# An antibody Fv against a Peribacillus simplex core-binding domain

The starting design is an antibody Fv set against a core-binding (CB) domain-containing protein from Peribacillus simplex. Its heavy chain lies over an acidic stretch and a neighboring helix, while its light chain covers the target's N-terminus.

Target sequence: MFIKDLLKEFTFDLQIKNYSKRTIETYNYNVGQLINFLETHHDISDVEDVSSLHIKKFIQYQKEIGNKPNYINTIIKSLRAFYSYLVNEEYVSLNALAKIKLLKEDKIVIKTFTDKIASMWQSTLNRRFFMLIKSAGIRPVNFLSLVQG

Starting design: VH: DVQLQESGPSLVKPSQTLSLTCSVTGDSIELRRLSWIRKFPGNRLEYMGYVAYDSHTVYNPSLKSRISITRDTSKNQYYLDLNSVTTEDTATYYCANRGLKYWGQGTLVTVSA VL: DIVLTQSPATLSVTPGNSVSLSCRASQSIRRDLHWYQQKSHESPRLLIKYANILLSGIPSRFSGSGSGTDFTLSINSVETEDFGMYFCQQSFKSHSTFGGGTKLEIK

A model of the two together, with the target as the first chain:
Amino acid sequence: MFIKDLLKEFTFDLQIKNYSKRTIETYNYNVGQLINFLETHHDISDVEDVSSLHIKKFIQYQKEIGNKPNYINTIIKSLRAFYSYLVNEEYVSLNALAKIKLLKEDKIVIKTFTDKIASMWQSTLNRRFFMLIKSAGIRPVNFLSLVQG
Amino acid sequence: DVQLQESGPSLVKPSQTLSLTCSVTGDSIELRRLSWIRKFPGNRLEYMGYVAYDSHTVYNPSLKSRISITRDTSKNQYYLDLNSVTTEDTATYYCANRGLKYWGQGTLVTVSA
Amino acid sequence: DIVLTQSPATLSVTPGNSVSLSCRASQSIRRDLHWYQQKSHESPRLLIKYANILLSGIPSRFSGSGSGTDFTLSINSVETEDFGMYFCQQSFKSHSTFGGGTKLEIK
Repeated sequence: MFIKDLLKEFTFDLQIKNYSKRTIETYNYNVGQLINFLETHHDISDVEDVSSLHIKKFIQYQKEIGNKPNYINTIIKSLRAFYSYLVNEEYVSLNALAKIKLLKEDKIVIKTFTDKIASMWQSTLNRRFFMLIKSAGIRPVNFLSLVQG
Repeated sequence: DVQLQESGPSLVKPSQTLSLTCSVTGDSIELRRLSWIRKFPGNRLEYMGYVAYDSHTVYNPSLKSRISITRDTSKNQYYLDLNSVTTEDTATYYCANRGLKYWGQGTLVTVSA
Repeated sequence: DIVLTQSPATLSVTPGNSVSLSCRASQSIRRDLHWYQQKSHESPRLLIKYANILLSGIPSRFSGSGSGTDFTLSINSVETEDFGMYFCQQSFKSHSTFGGGTKLEIK
């Protein structure tokens, strides 16, 4: 089975299930990255030729080109959804993603409440986000609990 | 570039085992799949089977009782064994990747008393 | 087994003319149909994968079409280098099969 055709079927199935256009575009882009990797690095276009070891090599490749664990995990989640579809439709007998774990993400080091608020004001976060927090009556301590929790 | 080359005997007696080697250069076989195909006199092609990276195999049902496809990643080689051959097994034997894009030159094997 | 029936068995053509080769599957194989050329004393050469995807380095005069059970290989303005055997192959099932071939020969 041609992997690109199966991706088109998957995205059509998502449309029927009323997934948002943005979500469908994200799945299509992320699964498309795997398909391109398989074709260019392993000469694979048939879904039955893809193994969990190819998925591991793809994850390694994503790290080598400089992508961070958080971004790579969004790709892995999209691949899991795609492979669930493939298994449910009986296009594959084995789920190549079944034993693929998410990468450990970098922890955000939070020193104190005051340091975190100062960092948020000096970051690329716009003042509108802070004004929304303030206008909702959320105290800075409660905000940290919501973000962390 | 990936290159495939078949090697083995060109003459095999009936009832013996035909044994061929496919040597791969220019790429590691660790994550690859390899197919064996044969071409009979009269230009008929037959897909014999493949072996995968985890050593699972898929065989042509008509050959399943007689065929074995294996690999050795340390030698970067694949192997075909066909047991109990008859004159009807006379063919040119090819190794090719699973996608049948890269083919060896082929080796003619004659089964004759 | 999925049977692939190729027709005609032999096709005679004058260089410069266009031809179409047929491959019919015994059941739907979606788009999992591939076309090969084999010249005398050579290994098969993959021309087209998945019914209509032309491989890199194959002349643009080759094209493919079809889905389900009926597939066509077209060669526009046949050149002398195009003569030889043409095979279709299905990858829909793990046990692949080939068609019987079409011989393209000079008229």

Binder residues carry H: or L: for the heavy or light chain, numbered sequentially along each, and target residues have no prefix. All structures here are models, and the effects on binding are estimates that no experiment has tested.

H:Leu31 rests on the helix at Leu53, His54 and Lys57. H:Arg33 and H:Arg98 form salt bridges with Asp49, and H:Lys101 with Asp43. L:Arg30 and L:Arg31 pair with Glu9 and Asp5, while L:Phe92 covers Met1, and L:Tyr50 and L:Ile53 cover Phe2. Each mutant is compared with the template, the best design so far, which begins as this one.

## Alanine in place of H:Tyr53

With alanine at this CDR-H2 position, the mutant is predicted to bind much better and becomes the template. Tyrosine packs against Ser51, whereas alanine only grazes Ser51, Leu53 and His54. H:Arg98 also switches its salt bridge from Asp49 to Asp43, and L:Asp32 loses its hydrogen bond to the Met1 backbone. Removing the ring may let the loop settle more comfortably beside the helix.

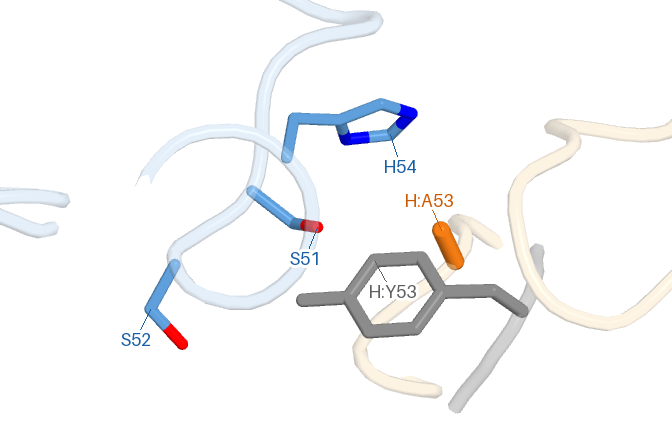
Alanine in place of H:Tyr53 near Ser51, Ser52 and His54, with the old side chain gray, the new one orange and target residues blue. Here and below, any dashes link polar atoms that lie close in one sampled model; the discussion ignores those that don't recur across predictions.

## Tyrosine in place of H:His56

Predicted affinity falls sharply with this tyrosine, and the template stays. The CDR-H2 histidine has no stable contact to lose, yet the mutant cannot be placed reliably on the target. The contacts do not explain why.

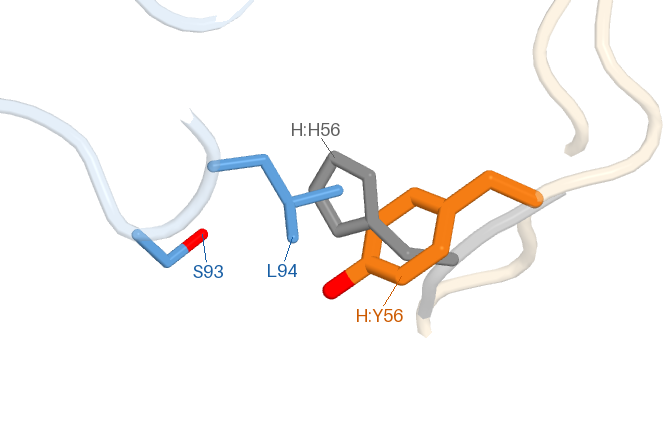
Tyrosine in place of H:His56, near Ser93 and Leu94.

## Glutamine in place of H:Leu31

The glutamine mutant is far inferior by the score and is set aside. In CDR-H1, leucine lies against Leu53, His54 and Lys57, with a backbone hydrogen bond to His54. Glutamine yields no trustworthy binding geometry, suggesting that this helix face needs a nonpolar partner.

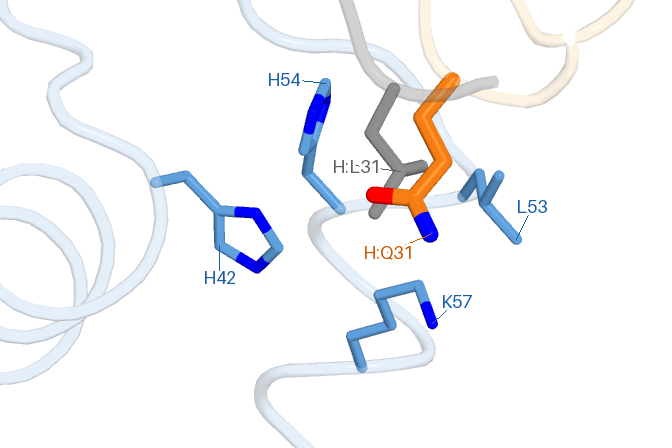
Glutamine in place of H:Leu31, with His42, Leu53, His54 and Lys57.

## Tyrosine in place of H:Arg98 and glutamate in place of L:Ser91

Together, these CDR-H3 and CDR-L3 changes are predicted to bind better, and both enter the template. Tyrosine keeps arginine's packing on Asp43 without the salt bridge. Glutamate gives up serine's backbone hydrogen bond with Met1 and sits against Glu48, a normally unfavorable meeting of like charges. New packing of H:Tyr50 on Glu48 and L:Lys93 on Tyr91 may compensate, although H:Leu31 loses its packing on His54. Neither change can be credited alone.

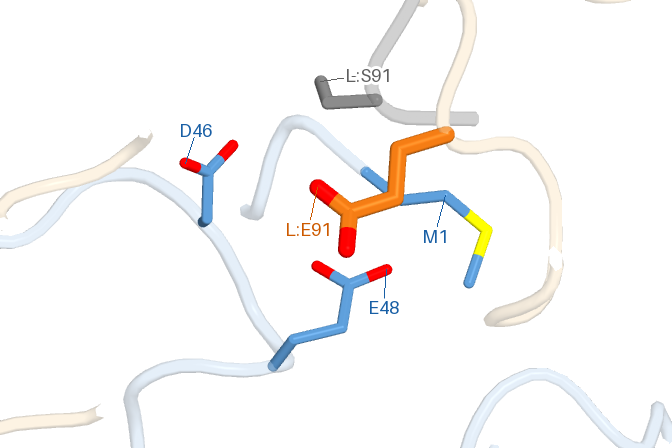
Glutamate in place of L:Ser91, with Met1, Asp46 and Glu48.

## Phenylalanine in place of L:Tyr50

Predicted affinity falls with phenylalanine here, so tyrosine stays. This CDR-L2 tyrosine packs on Phe2 and Ser45 and hydrogen-bonds to Asp46 and the Ser45 backbone. Phenylalanine packs broadly but makes neither bond, and the L:Lys49 salt bridge with Asp46 also goes. The polar rim of this site seems to favor a ring that can donate a hydrogen bond.

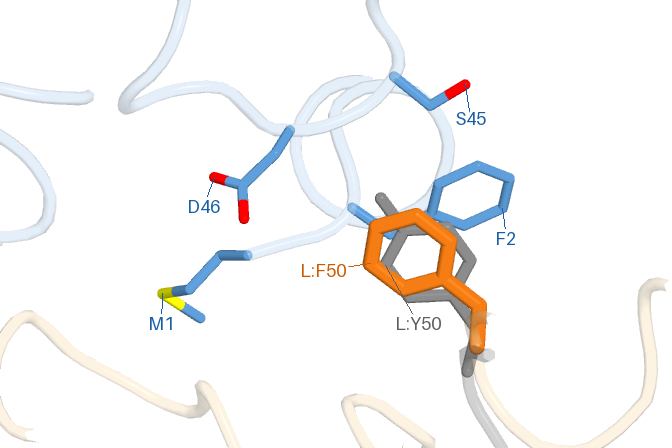
Phenylalanine in place of L:Tyr50, with Met1, Phe2, Ser45 and Asp46.

## Tyrosine in place of H:Asp54

This tyrosine mutant is predicted to bind much worse and is dropped. The CDR-H2 aspartate sits against Ser51, but the ring reaches Leu53 instead. H:Tyr50 gains a hydrogen bond to Glu48, while L:Lys49 loses its salt bridge with Asp46. The larger side chain may fit poorly beside Ser51 and disturb the wider interface.

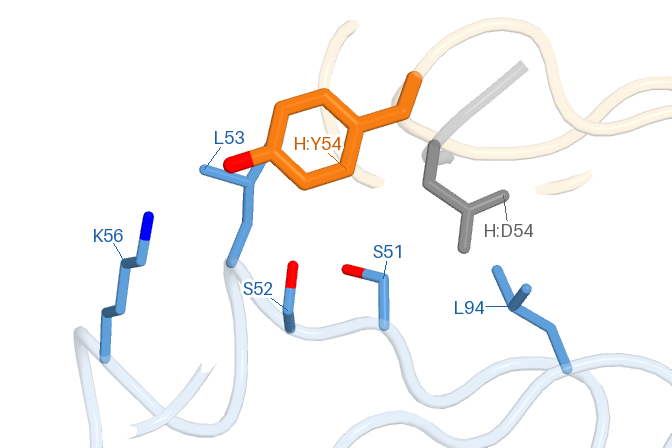
Tyrosine in place of H:Asp54, with Ser51, Ser52, Leu53, Lys56 and Leu94.

## Histidine in place of L:Glu91

Histidine here is far inferior by the score, and glutamate remains. Removing the negative charge beside Glu48 might seem helpful, but the mutant has no dependable placement on the target. Serine is tolerated in earlier templates, so the trouble may be histidine's ring rather than the missing acid.

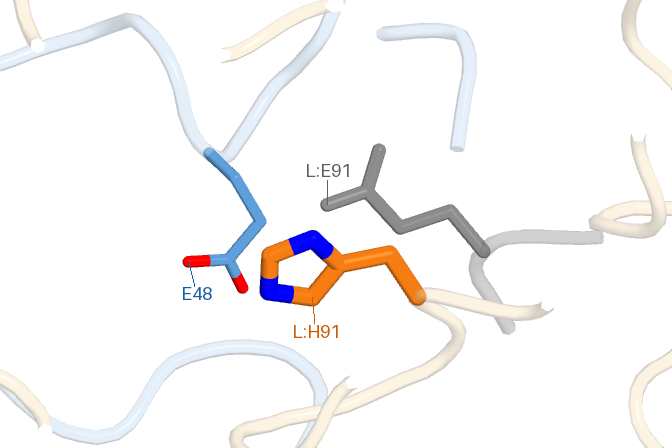
Histidine in place of L:Glu91, beside Glu48.

## Arginine in place of H:Ala52

Predicted affinity rises with arginine at this CDR-H2 position, making it the new template. Alanine has no lasting target contact. Arginine packs against Glu48, forms a salt bridge with it, and hydrogen-bonds to Ser93 and the Val50 backbone. Its length and positive charge appear well matched to this cluster of oxygen atoms.

Around it, H:Tyr50 hydrogen-bonds to Glu48, H:Asp54 reaches Leu94 and H:Leu31 regains its packing on His54. L:Glu91 no longer crowds Glu48, though the L:Lys49 salt bridge with Asp46 is lost.

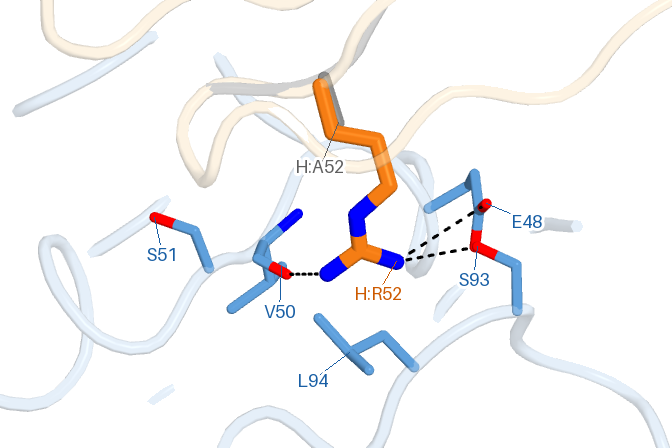
Arginine in place of H:Ala52, with Glu48, Val50, Ser51, Ser93 and Leu94.

## Lysine in place of L:Arg31

Lysine leaves predicted affinity about level, and the template keeps arginine. In CDR-L1, arginine forms a salt bridge with Asp5, whereas lysine holds no consistent contact. That bridge may contribute little, or new packing of L:Lys93 on Glu90 may offset its loss.

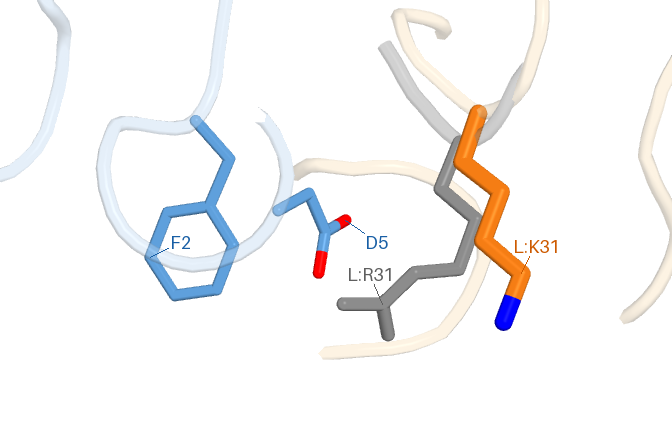
Lysine in place of L:Arg31, near Phe2 and Asp5.

## Glutamine in place of H:Asp54

The glutamine mutant is predicted to bind worse and is not kept. It exchanges aspartate's packing on Ser51 and Leu94 for contact with Leu53 and a hydrogen bond to Ser52. H:Arg33 loses a salt bridge with Asp46, and H:His56 its packing on Ser93. As with tyrosine, the longer side chain seems to settle in a less useful spot.

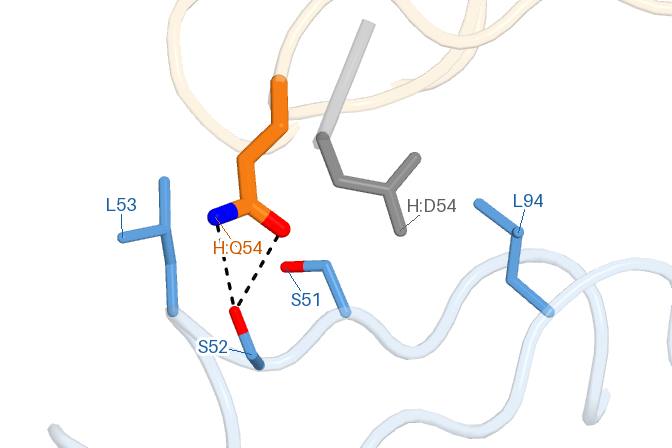
Glutamine in place of H:Asp54, with Ser51, Ser52, Leu53 and Leu94.

## Tryptophan in place of L:Tyr50

Tryptophan is roughly equal by the score, so the template is unchanged. Tyrosine now packs on Phe2 and hydrogen-bonds to Asp46. Tryptophan spreads across Met1, Phe2, Ser45 and Asp46 and hydrogen-bonds to Ser45, while L:Lys93 loses a bond to the Glu89 backbone. Set beside phenylalanine, this suggests that a hydrogen-bond donor matters more than extra surface.

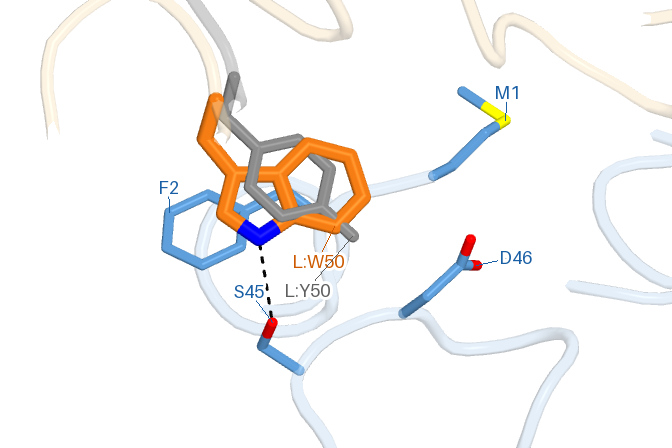
Tryptophan in place of L:Tyr50, with Met1, Phe2, Ser45 and Asp46.

## Leucine in place of H:Val58 and serine in place of L:Asp32

This pair is predicted to bind about as well as the template and is not adopted. Valine in CDR-H2 only brushes Glu48 and Ser93, and leucine makes no persistent contact. Serine in CDR-L1 just skims Met1, giving up aspartate's packing there and its hydrogen bond to the Phe2 backbone. CDR-H2 also loses contacts with Ser93 and Leu94, so these interactions may be individually modest.

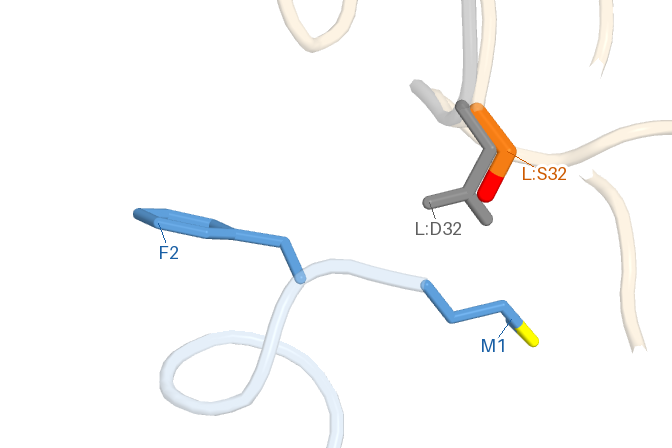
Serine in place of L:Asp32, beside Met1 and Phe2.

## Aspartate in place of both H:Leu31 and H:Arg33

With two aspartates in CDR-H1, predicted affinity falls steeply, and both are rejected. No credible complex emerges. The changes remove leucine's nonpolar contact with the helix and reverse the charge that pairs with Asp46 and Asp49. Either could be damaging, and this mutant cannot separate them.

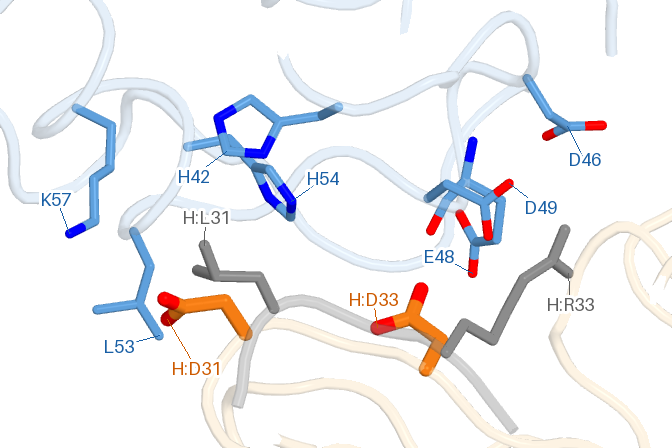
Aspartate in place of H:Leu31 and H:Arg33, overlaid on the template's pose, with Asp46, Glu48, Asp49, Leu53, His54 and Lys57.

## Phenylalanine in place of H:Asp54

Phenylalanine is inferior by the score, and aspartate stays. The ring leaves Ser51 and Leu94 for Leu53, and the H:Arg33 salt bridge with Asp46 disappears. A hydrophobic partner for Leu53 apparently does not repay these losses, even with new hydrogen bonds from H:Arg52 and H:His56.

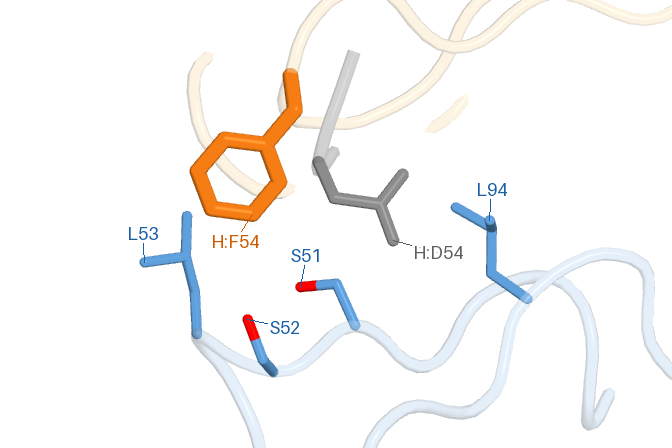
Phenylalanine in place of H:Asp54, with Ser51, Ser52, Leu53 and Leu94.

## Tyrosine in place of H:Asp54 and phenylalanine in place of H:Gly99

The mutant with both rings is predicted to bind far worse and is discarded. Tyrosine moves from aspartate's site to Leu53 and hydrogen-bonds to Lys56. In CDR-H3, glycine scarcely reaches Asp49, while phenylalanine packs on Asp46. H:Arg33 loses its packing on Asp49, and H:Tyr98 on Asp43. Tyrosine alone fares similarly in an earlier template, so phenylalanine's share is unclear.

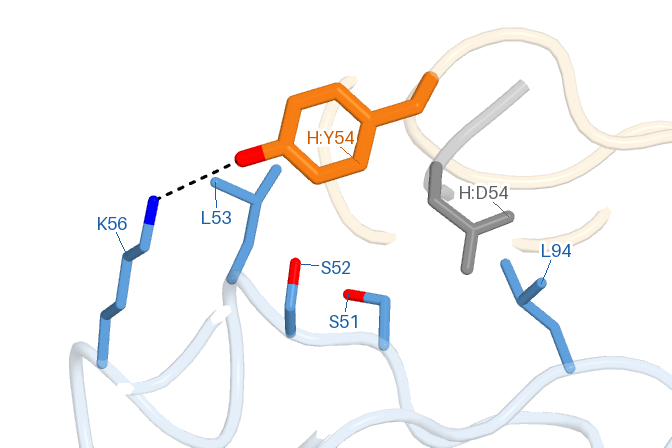
Tyrosine in place of H:Asp54, with Ser51, Ser52, Leu53, Lys56 and Leu94.

## Glutamate in place of H:Asp54 and tyrosine in place of H:His56

Predicted affinity falls with this pair, and neither is carried forward. Glutamate keeps the charge but, like glutamine, shifts to Ser52 and Leu53. Histidine now packs on Ser93 and Leu94; tyrosine retains Leu94 and hydrogen-bonds to Ser93. H:Arg33 loses its bridge with Asp46, and both it and H:Arg52 stop packing on Glu48. Aspartate's short reach may matter, though the accompanying tyrosine clouds that inference.

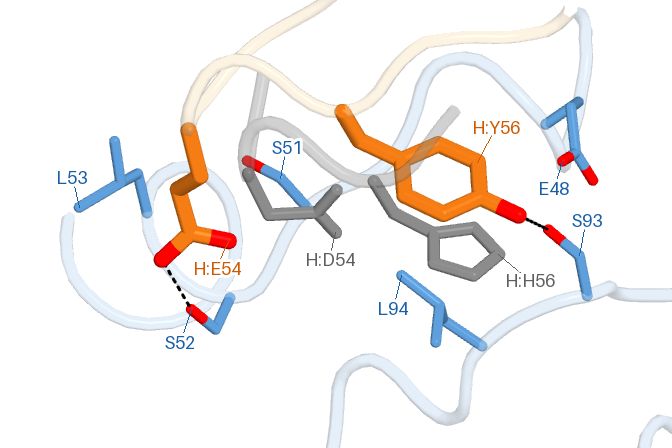
Glutamate in place of H:Asp54 and tyrosine in place of H:His56, with Glu48, Ser51, Ser52, Leu53, Ser93 and Leu94.

## Asparagine in place of L:Asp32

Asparagine makes little difference to predicted affinity, and the template stands. It keeps the packing on Met1 without the hydrogen bond to the Phe2 backbone, while L:Arg30 gains contact with Tyr91. As with serine, a negative charge appears dispensable here.

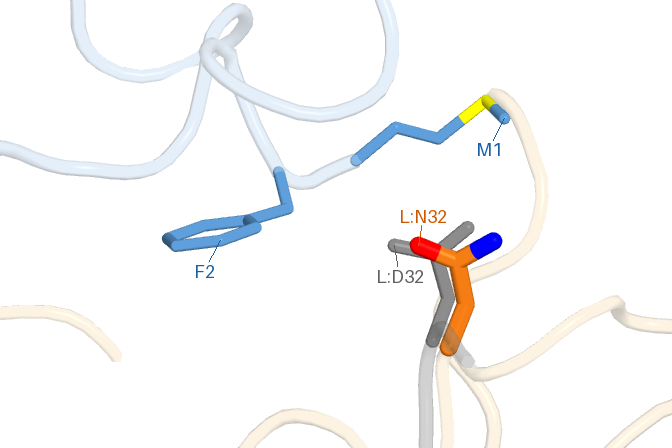
Asparagine in place of L:Asp32, beside Met1 and Phe2.

## The best design and what the target favors

The best design carries H:Arg52, H:Ala53, H:Tyr98 and L:Glu91. It is predicted to bind far better than the starting design, with a confidently modeled interface.

Final design: VH: DVQLQESGPSLVKPSQTLSLTCSVTGDSIELRRLSWIRKFPGNRLEYMGYVRADSHTVYNPSLKSRISITRDTSKNQYYLDLNSVTTEDTATYYCANYGLKYWGQGTLVTVSA VL: DIVLTQSPATLSVTPGNSVSLSCRASQSIRRDLHWYQQKSHESPRLLIKYANILLSGIPSRFSGSGSGTDFTLSINSVETEDFGMYFCQQEFKSHSTFGGGTKLEIK

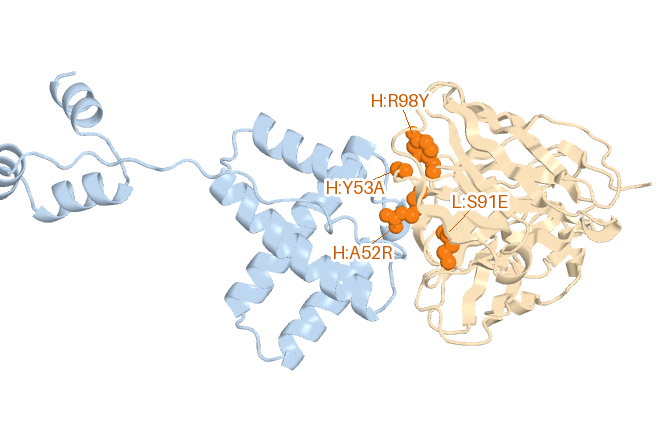
The whole final complex, with the target pale blue, the binder pale orange and side chains that differ from the start as orange spheres.

The predictions favor positive side chains facing the acidic stretch: H:Arg52 at Glu48, H:Arg33 at Asp46 and Asp49, and H:Lys101 at Asp43, where H:Tyr98 also packs. Nonpolar H:Leu31 suits the helix at Leu53, His54 and Lys57. Beside Ser51, they favor compact residues, alanine at H:53 and aspartate at H:54.

At the N-terminus, L:Phe92 and L:Ile53 cover Met1 and Phe2, and L:50 does best with an aromatic hydrogen-bond donor. L:31 and L:32 tolerate the polar alternatives tried.

The predictions argue against polar residues at H:31, larger side chains at H:54, tyrosine at H:53 or H:56, and an acidic CDR-H1. They also disfavor histidine at L:91, even though the retained glutamate lies close to the like-charged Asp46.